# Fitting a minibinder to a greasy patch with a charged rim

A small hydrophobic patch surrounded by charges of both signs is an awkward thing to bind. A partner has to cover the nonpolar atoms without leaving nearby charged groups stripped of water and unpaired. This site on a dinitrogenase iron-molybdenum cofactor biosynthesis protein from Deferribacterales poses that problem, with methionine, alanine, leucine and isoleucine lying close to glutamates, lysines and an arginine.

Target sequence: MKVLVTATSNNENSLMDPRFGRAKFWYISDLDKGKSYFIDNSKSESFEHGAGMQAAASALEEGVDVIVTGSVGPKAFDIIKRKGVQVFLGDSEKSVVDNLNDFKKNLLSEQK

The starting design is a helical minibinder of 78 residues: SLEEILRRVEYVLRRLRRLEERGRLSEYAEEAFRRLQEFKREVERAVASGGEGPEVESEEFYEARLYFFERVLREAEQ

Predicted starting complex, target first:
Amino acid sequence: MKVLVTATSNNENSLMDPRFGRAKFWYISDLDKGKSYFIDNSKSESFEHGAGMQAAASALEEGVDVIVTGSVGPKAFDIIKRKGVQVFLGDSEKSVVDNLNDFKKNLLSEQK
Amino acid sequence: SLEEILRRVEYVLRRLRRLEERGRLSEYAEEAFRRLQEFKREVERAVASGGEGPEVESEEFYEARLYFFERVLREAEQ
């Protein structure tokens, strides 16, 4: 299971970014392999339109199963859901790692 | 257009294949190369159906997916 948490910087202690499409970094955690890494998504901040769609496409091609972020816009969410990827609502006042741990404990609400 | 998107997919695929033949693709890029071959088939089916049908995605979404592969190529060529 791969989990994506949107991040404000490329540091495990950084706060979760509630913006799915415009988050500057993604924290990717592969729970089965015990590996994690960051992806630089900084070009998303320069998109005037379609940032959510671009992020959805990139997340799907990265092979994630779960996204932990703020709410996802309806166009992007419809695609993510149709492709079998779940979205969970995190807390932007907590770190990326704390949000990942909250997901593992089933403490986060799923966007539906 | 979907035909223009397909031509760009074929370009990226040719460039990644050349790198793969030279042994220059990382494990990450090799996985992306395999997914690009599947993506090419999806776009080919969309072109053949005239851009219609239940499996066809929007041109915006195909463009977004192509951008991912273009980024993989750019990084692999560095």
């Amino acid at each position: 299971m791969k989990v994506l948490v949107t991040a404000t910087s490329n540091n495990e202690n950084s706060l979760m970014d509630p913006r799915f499409g415009r988050a500057k970094f993604w924290y990717i955690s592969d729970l089965d392999k015990g590996k994690s890494y960051f992806i630089d998504n900084s070009k998303s901040e320069s998109f005037e339109h379609g940032a959510g769609m671009q992020a959805a496409a990139s997340a799907l091609e990265e092979g994630v199963d779960v996204i932990v972020t703020g709410s996802v816009g309806p166009k992007a969410f419809d695609i993510i859901k149709r492709k079998g990827v779940q979205v969970f609502l995190g807390d932007s006042e907590k770190s990326v790692v704390d949000n990942l741990n909250d997901f593992k404990k089933n403490l986060l609400s799923e966007q539906k | 257009s979907l035909e223009e998107i397909l031509r760009r997919v074929e370009y990226v695929l040719r460039r990644l294949r050349r790198l793969e033949e030279r042994g220059r693709l990382s494990e990450y890029a090799e996985e992306a190369f395999r997914r690009l071959q599947e993506f090419k088939r999806e776009v080919e089916r969309a072109v053949a159906s005239g851009g219609e049908g239940p499996e066809v995605e929007s041109e915006e979404f195909y463009e977004a997916r192509l951008y991912f592969f273009e980024r993989v190529l750019r990084e692999a060529e560095q």

Every structure here is a model, and every effect on binding is predicted from those models rather than measured. Each candidate is made from the best design so far, called the reference, and compared with it.

## Glu57Asp

Binder Glu57 sits in the loop before helix 3. The starting design has no reliable placement on the target, so the glutamate has no contacts to assign. Shortening it to aspartate has a large positive predicted effect.

Asp57 forms a salt bridge with the target's Lys83. Since the charge is unchanged, the gain probably comes from geometry: a shorter, less flexible side chain may hold its carboxylate in a more useful place. This candidate becomes the reference.

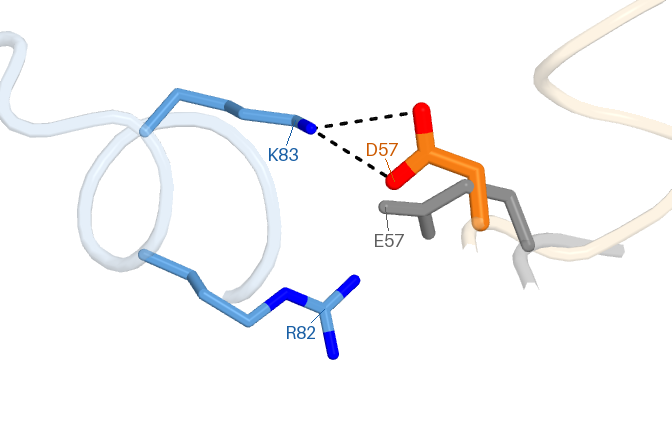
Glu57Asp beside target Arg82 and Lys83, with the old side chain in gray, the new one in orange and target residues in blue. In every panel, a dashed line is a polar contact in that particular model; some don't hold up in repeat predictions, and the text doesn't count them.

## Arg71Tyr

Arg71, on binder helix 3, only grazes the target's Asp40. With tyrosine in its place, the candidate is expected to be a much weaker binder.

The new ring rests against target Lys43. That contact may be poor compensation for losing a positive charge near an aspartate, though so faint an original contact hardly explains the size of the drop.

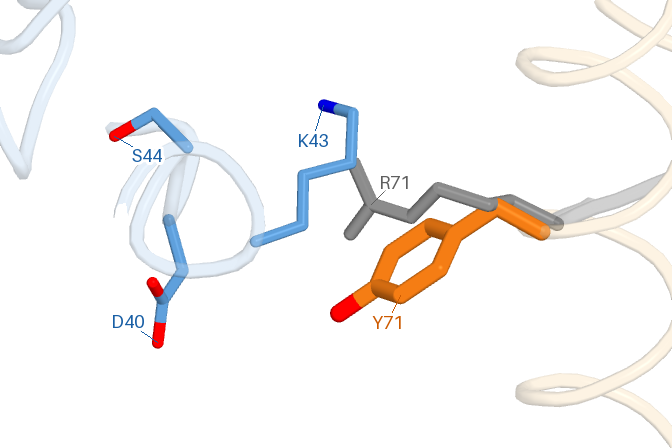
Arg71Tyr near target Asp40, Lys43 and Ser44.

## Glu31Met/Arg35Glu

Both mutations fall on binder helix 2, where Glu31 brushes target Lys2 and Arg35 donates a hydrogen bond to the backbone of target Glu61. The pair is predicted to be severely damaging.

The binder no longer docks convincingly. Glutamate cannot replace arginine as a donor, and it would bring negative charge toward target Glu61 and Glu62. That is a plausible cause, but the methionine may contribute too.

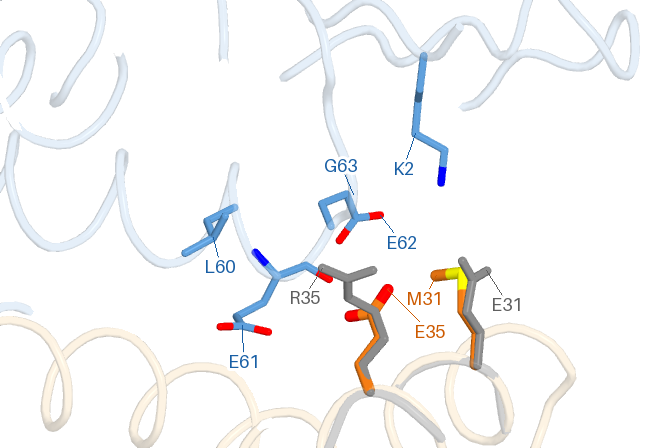
Glu31Met/Arg35Glu laid onto the reference pose, with target Lys2 and Leu60 through Gly63.

## Phe39Ala/Phe61His

Phe39 on binder helix 2 makes only glancing contact with target Glu61. Phe61 on helix 3 covers the target's hydrophobic patch of Met53, Ala56, Ala57, Leu60 and Ile79. The predicted effect of replacing both is strongly negative.

No dependable binding arrangement emerges. Histidine is smaller and more polar than phenylalanine and probably suits the patch poorly, while alanine at 39 could weaken the binder's own packing.

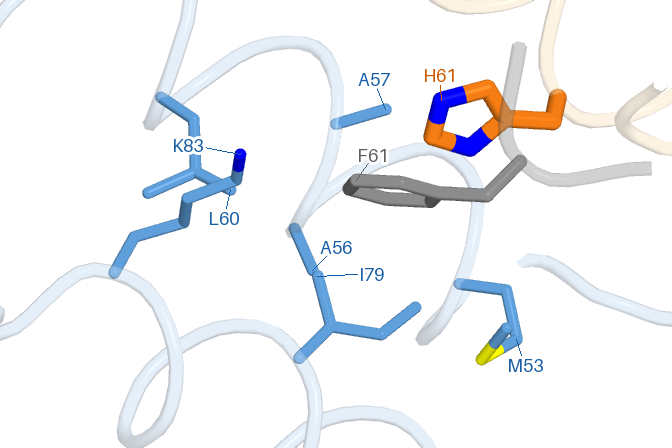
Phe61His among target Met53, Ala56, Ala57, Leu60 and Ile79.

## Phe68Ile/Arg71His

Further along binder helix 3, Phe68 lies against target Ser58 and Glu61, and Arg71 skims target Asp40. Isoleucine and histidine at these positions are expected to make a far weaker binder.

The binder shifts. Ile68 meets target Ala57, Ala64 picks up target Met53, and His71 finds no lasting partner. On helix 2, Tyr28 loses its hold on target Glu62 and Arg35 loses its hydrogen bond. Changes on one helix seem able to unseat its neighbor.

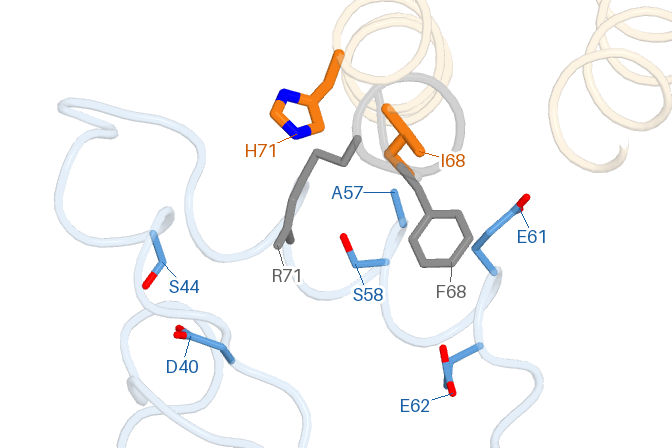
Phe68Ile/Arg71His with target Asp40, Ala57, Ser58 and Glu61.

## Arg35Asn

Here binder Arg35, which bonds to the backbone of target Glu61, changes alone to a shorter, neutral amide. The predicted effect is negative.

Asn35 keeps that hydrogen bond, and binder Arg71 gains one to the backbone of target Asp40, so the contacts do not explain the loss. Arginine's reach or its charge may matter beside this acidic stretch.

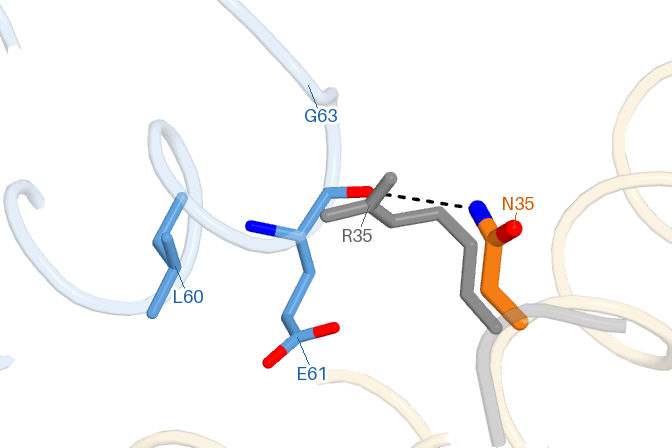
Arg35Asn next to target Leu60, Glu61 and Gly63.

## Asp57Glu/Arg65Ile

Binder Asp57, paired with target Lys83, reverts to glutamate. Isoleucine replaces Arg65 on helix 3, which lies across target Ala57 and Leu60 and forms a salt bridge with Glu61, despite the like charge of Lys83 nearby. The combination is predicted to be very damaging.

Glu57 pairs with target Arg82 and Lys83, so glutamate can reach this basic spot. Ile65 touches target Ala57 and Glu61 but offers no charge. Binder Ala64 gains contact with target Met53, while binder Phe61 loses target Ala56. Either mutation could be responsible.

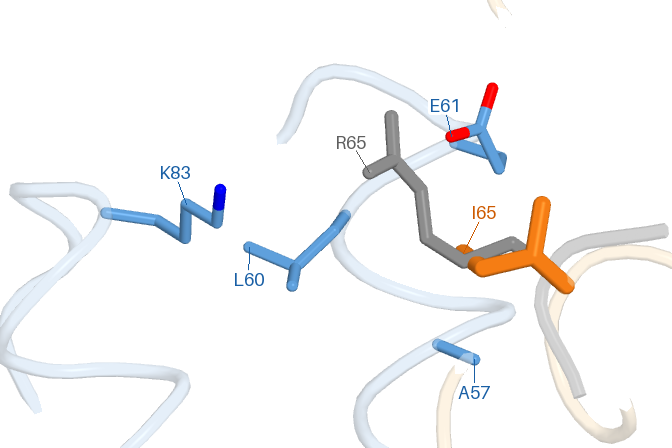
Arg65Ile with target Ala57, Leu60, Glu61 and Lys83.

## Arg35Ser

Serine puts a small hydroxyl where binder Arg35 reaches the backbone of target Glu61. This candidate is expected to bind more weakly.

Ser35 scarcely reaches that glutamate. Together with the asparagine result, this suggests that a short polar group cannot stand in for a long, positively charged one here.

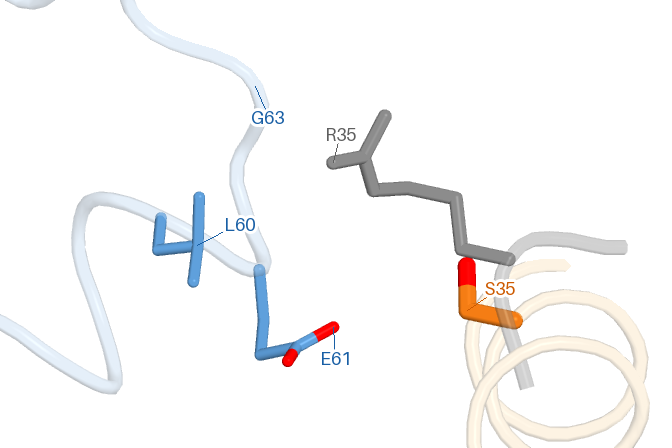
Arg35Ser beside target Leu60, Glu61 and Gly63.

## Asp57Ser

In the binder loop, serine replaces the aspartate that pairs with target Lys83, keeping the side chain short but removing its charge. The predicted effect is sharply negative.

The model cannot place this candidate with confidence. Shortness alone is apparently not enough, and position 57 seems to need the carboxylate as well.

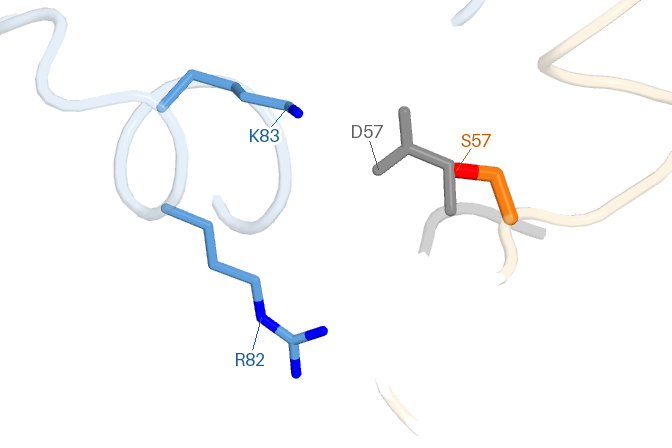
Asp57Ser near target Arg82 and Lys83.

## Ala64Leu/Phe68Met

Ala64 on binder helix 3 sits against target Gln54 and hydrogen-bonds to it through the binder backbone. Phe68 contacts target Ser58 and Glu61. Enlarging the first to leucine and swapping the second for methionine is predicted to be highly damaging.

The binding mode becomes uncertain. Leucine might crowd the closely approaching helices, or flexible methionine might be a poor substitute for a flat ring.

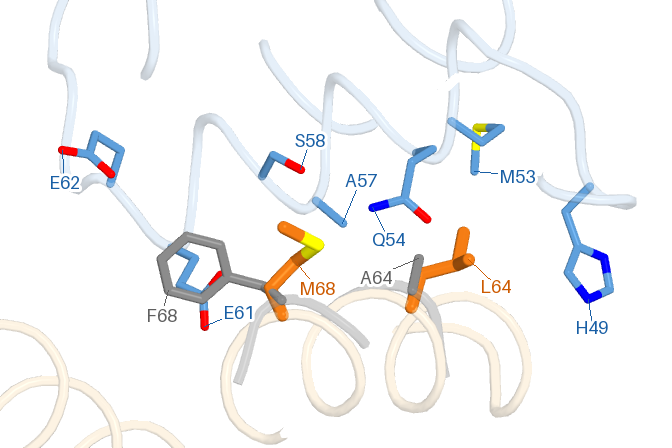
Ala64Leu/Phe68Met facing target Met53, Gln54, Ala57, Ser58 and Glu61.

## Tyr28Arg/Phe69His

Tyr28 on binder helix 2 touches and hydrogen-bonds to target Glu62, while Phe69 on helix 3 leans on target Glu61. Exchanging them for arginine and histidine is predicted to be advantageous.

Arg28 stretches over Tyr37 and Ile39 on a target strand and forms a salt bridge with Glu62. His69 stays against target Glu61 and adds a hydrogen bond. New salt bridges also link binder Glu27 to target Lys33 and Lys35, and binder Glu31 to Lys33. Both new side chains plausibly suit the acidic rim better, though their contributions cannot be separated. They join Asp57 in the reference.

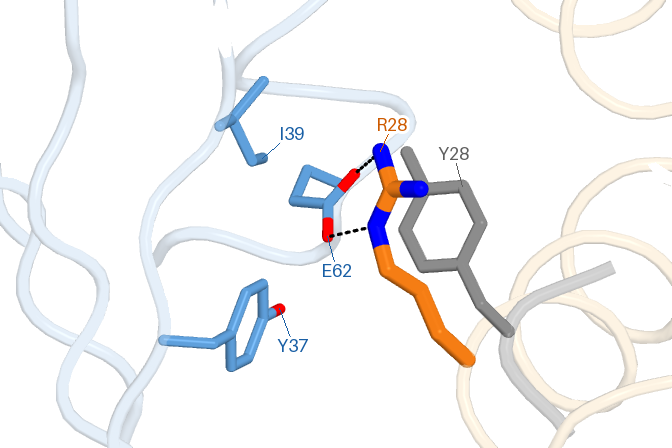
Tyr28Arg with target Tyr37, Ile39 and Glu62.

## Arg28Pro/Ala64Arg

Proline replaces binder Arg28, which contacts target Tyr37, Ile39 and Glu62, and arginine replaces Ala64, beside target Gln54. A weaker binder is expected.

Arg64 finds room, touching target Met53 and Gln54 and hydrogen-bonding to Gln54 and the Gly50 backbone. Pro28, however, makes no consistent contact. Binder Glu27 lets go of target Lys33, and binder Arg35 of target Glu61. The losses along helix 2, perhaps worsened by proline's backbone constraints, appear to outweigh any gain at 64.

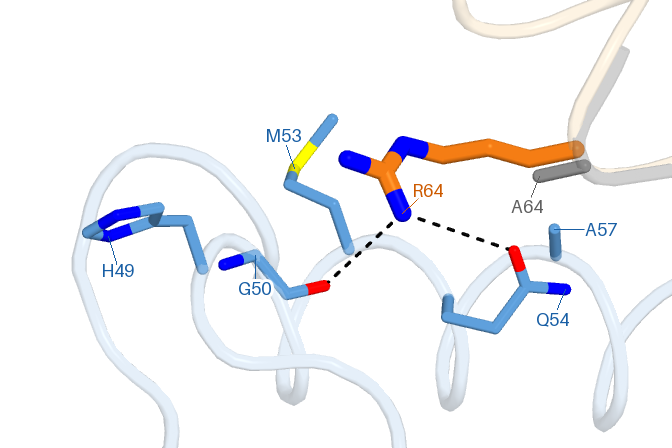
Ala64Arg beside target Gly50, Met53 and Gln54.

## Arg35Gln/Arg65Lys

In the current reference, binder Arg35 lies along target Glu61, Glu62 and Gly63, near Lys2, and bonds to the backbone of the glutamates. Binder Arg65 spans target Ala57, Leu60 and Glu61. Substituting glutamine and lysine has a strongly negative predicted effect.

No trustworthy pose remains. Glutamine removes a charge, and lysine keeps one but lacks arginine's broad hydrogen-bonding head. Either change could loosen the grip around target Glu61.

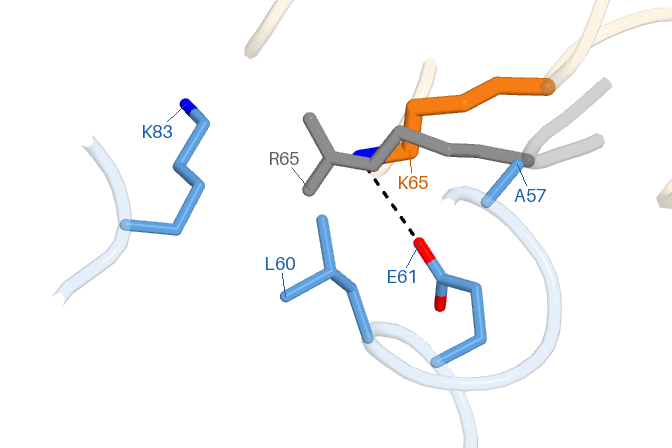
Arg65Lys near target Ala57, Leu60, Glu61 and Lys83.

## Arg65Phe

Binder Arg65 now changes alone, with an aromatic ring replacing the side chain that covers target Ala57 and Leu60 and pairs with Glu61. The candidate is expected to be a much weaker binder.

Its position on the target is unresolved. Phenylalanine could supply nonpolar contact but cannot pair with a carboxylate, which suggests that the salt bridge matters.

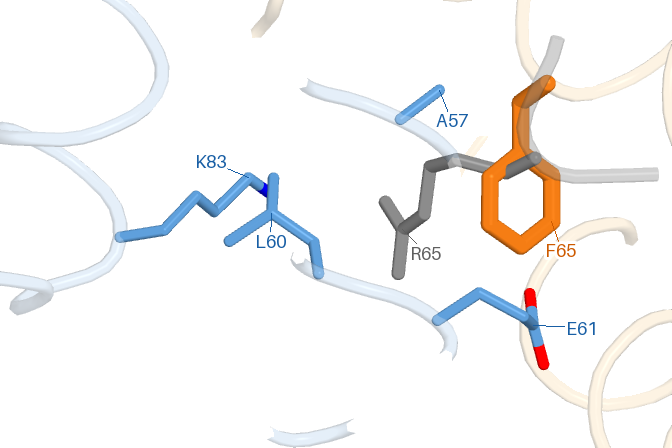
Arg65Phe against target Ala57, Leu60, Glu61 and Lys83.

## Glu27Asn/Glu42Ile

These mutations neutralize acids toward opposite ends of binder helix 2. Glu27 pairs with target Lys33 and Lys35, and Glu42 with target Lys83. The change is predicted to be severely damaging.

The modelled complex loses its defined arrangement. These widely spaced salt bridges may help orient the helix, although this candidate cannot show which end matters more.

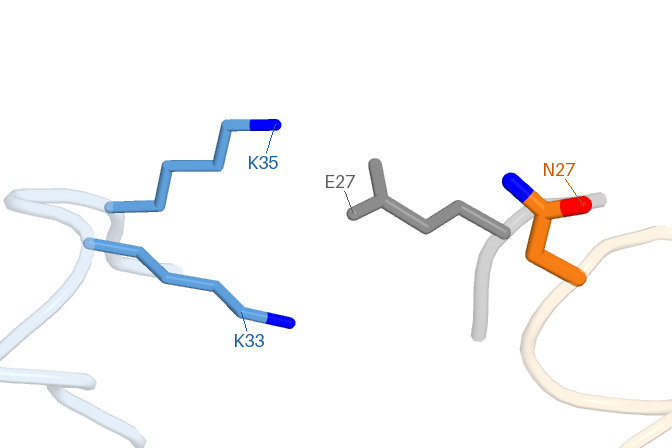
Glu27Asn beside target Lys33 and Lys35.

## Glu42Leu/Phe61Lys

Leucine takes the place of binder Glu42, a partner of target Lys83, and lysine takes that of Phe61 on the target's hydrophobic patch. The predicted effect is large and negative.

There is no convincing fit to inspect. Burying a lysine on that patch, close to target Arg82 and Lys83, would probably be costly, and leucine at 42 gives up a salt bridge as well.

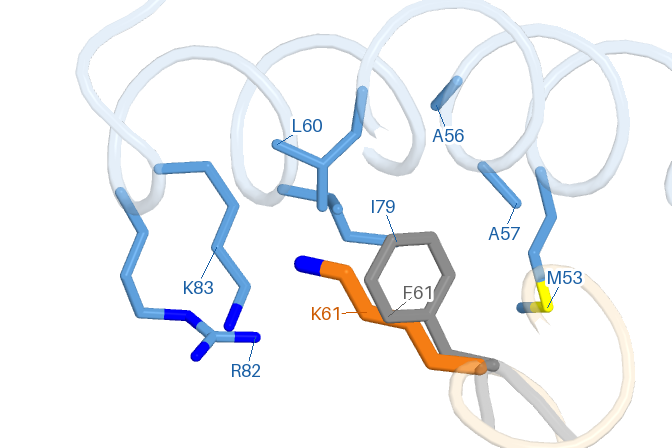
Phe61Lys laid onto the reference pose, among target Met53, Leu60, Ile79, Arg82 and Lys83.

## Glu63Leu/Tyr67Asn

On binder helix 3, Glu63 has no regular partner on the target, and Tyr67 rests on target Phe47 and Gln54. With leucine and asparagine there, the candidate is expected to be a stronger binder.

Asn67 hydrogen-bonds to target Gln54, and binder Arg74 no longer sits close to the like charge of target Lys43. Leu63 makes no persistent target contact, but could help by stabilizing the helix. Neither mutation can be credited alone, and both enter the reference.

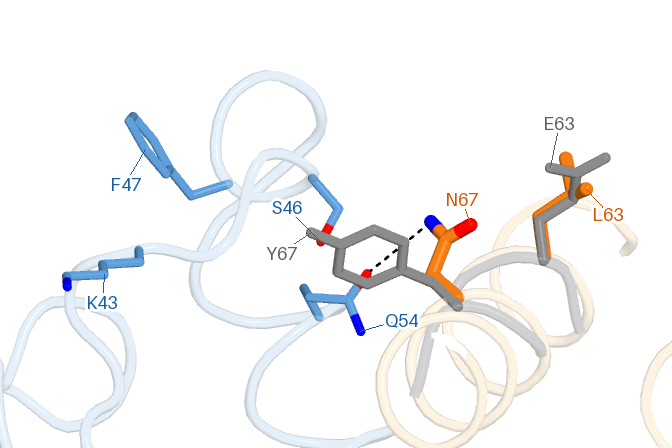
Glu63Leu/Tyr67Asn with target Lys43, Ser46, Phe47 and Gln54.

## Arg65Glu

Binder Arg65 pairs with target Glu61 but also lies near target Lys83, so reversing its charge swaps which neighbor attracts it. The mutation is predicted to be very damaging.

The binder has no clear docking position. Repulsion from target Glu61 probably outweighs any attraction to Lys83. As with phenylalanine, the result points to a need for positive charge here.

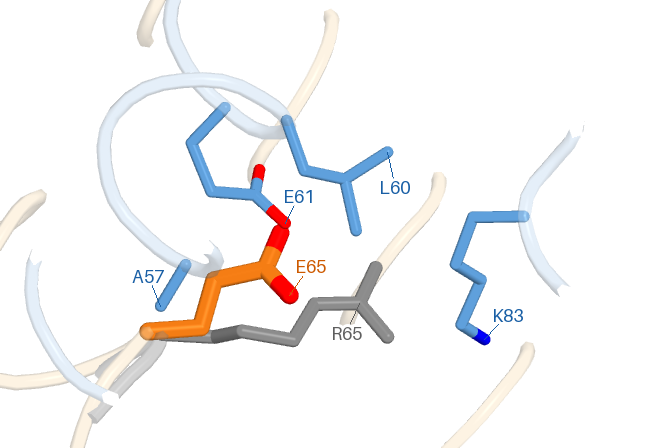
Arg65Glu laid onto the reference pose, with target Ala57, Leu60, Glu61 and Lys83.

## Glu60Lys/Phe61Tyr

On binder helix 3, Glu60, which touches target Met53, becomes lysine, and Phe61 gains a hydroxyl over the hydrophobic patch. Much weaker binding is expected.

The model again settles on no reliable pose. The hydroxyl may lack a partner among nonpolar side chains, but the neighboring charge reversal could also be responsible.

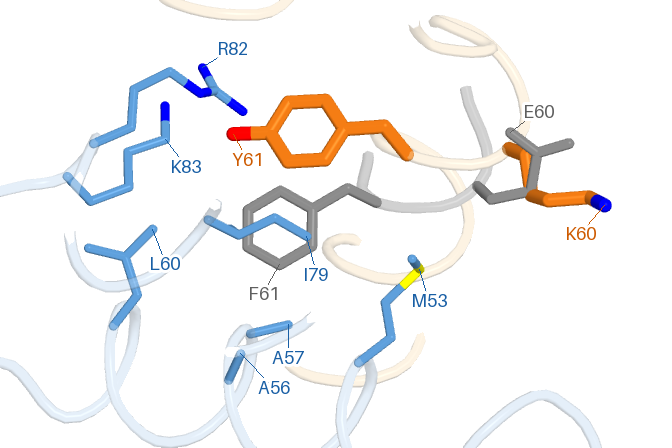
Glu60Lys/Phe61Tyr laid onto the reference pose, near target Met53, Ala56, Ala57, Leu60 and Ile79.

## The final design and what this target wants

The best design carries Tyr28Arg/Glu57Asp/Glu63Leu/Tyr67Asn/Phe69His. It is expected to be a far stronger binder than the start, and its interface is modelled with confidence.

Final sequence: SLEEILRRVEYVLRRLRRLEERGRLSERAEEAFRRLQEFKREVERAVASGGEGPEVDSEEFYLARLNFHERVLREAEQ

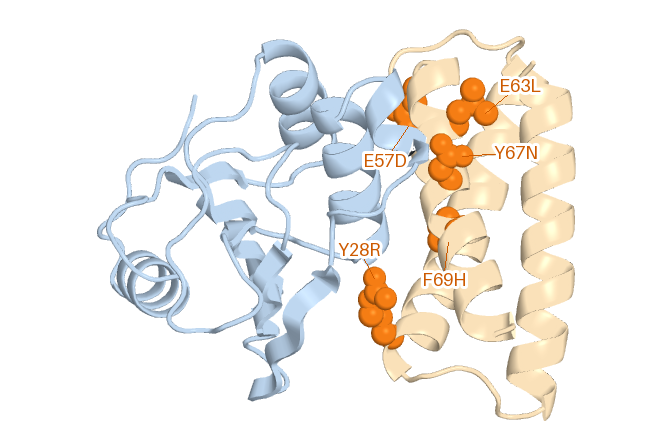
The final complex, with the target in pale blue, the binder in pale orange and side chains that differ from the start as orange spheres.

The predictions favor a compact nonpolar center. Binder Phe61 covers target Met53, Ala56, Ala57, Leu60 and Ile79, with Ala64 and Phe68 extending the contact along helix 3. Every candidate that alters these binder residues fares worse, though always with more than one mutation involved.

Around that center, they favor matching the rim's charges. The target's Glu61 and Glu62 are best met by long, positive arginines at binder positions 28, 35 and 65. Its basic residues call for binder acids: a short aspartate at 57 for Arg82 and Lys83, glutamate at 42 for Lys83, and glutamates at 27 and 31 for the cluster of Lys2, Lys33 and Lys35. Binder Asn67 and His69 add hydrogen bonds to target Gln54 and Glu61, respectively.

The clearest things to avoid, on these predictions, are short neutral residues at binder position 35, loss of the aspartate at 57, nonpolar or acidic residues at 65, and tyrosine at 71. Paired mutations also argue against polar groups at 61, proline at 28 and stripping the acids from helix 2.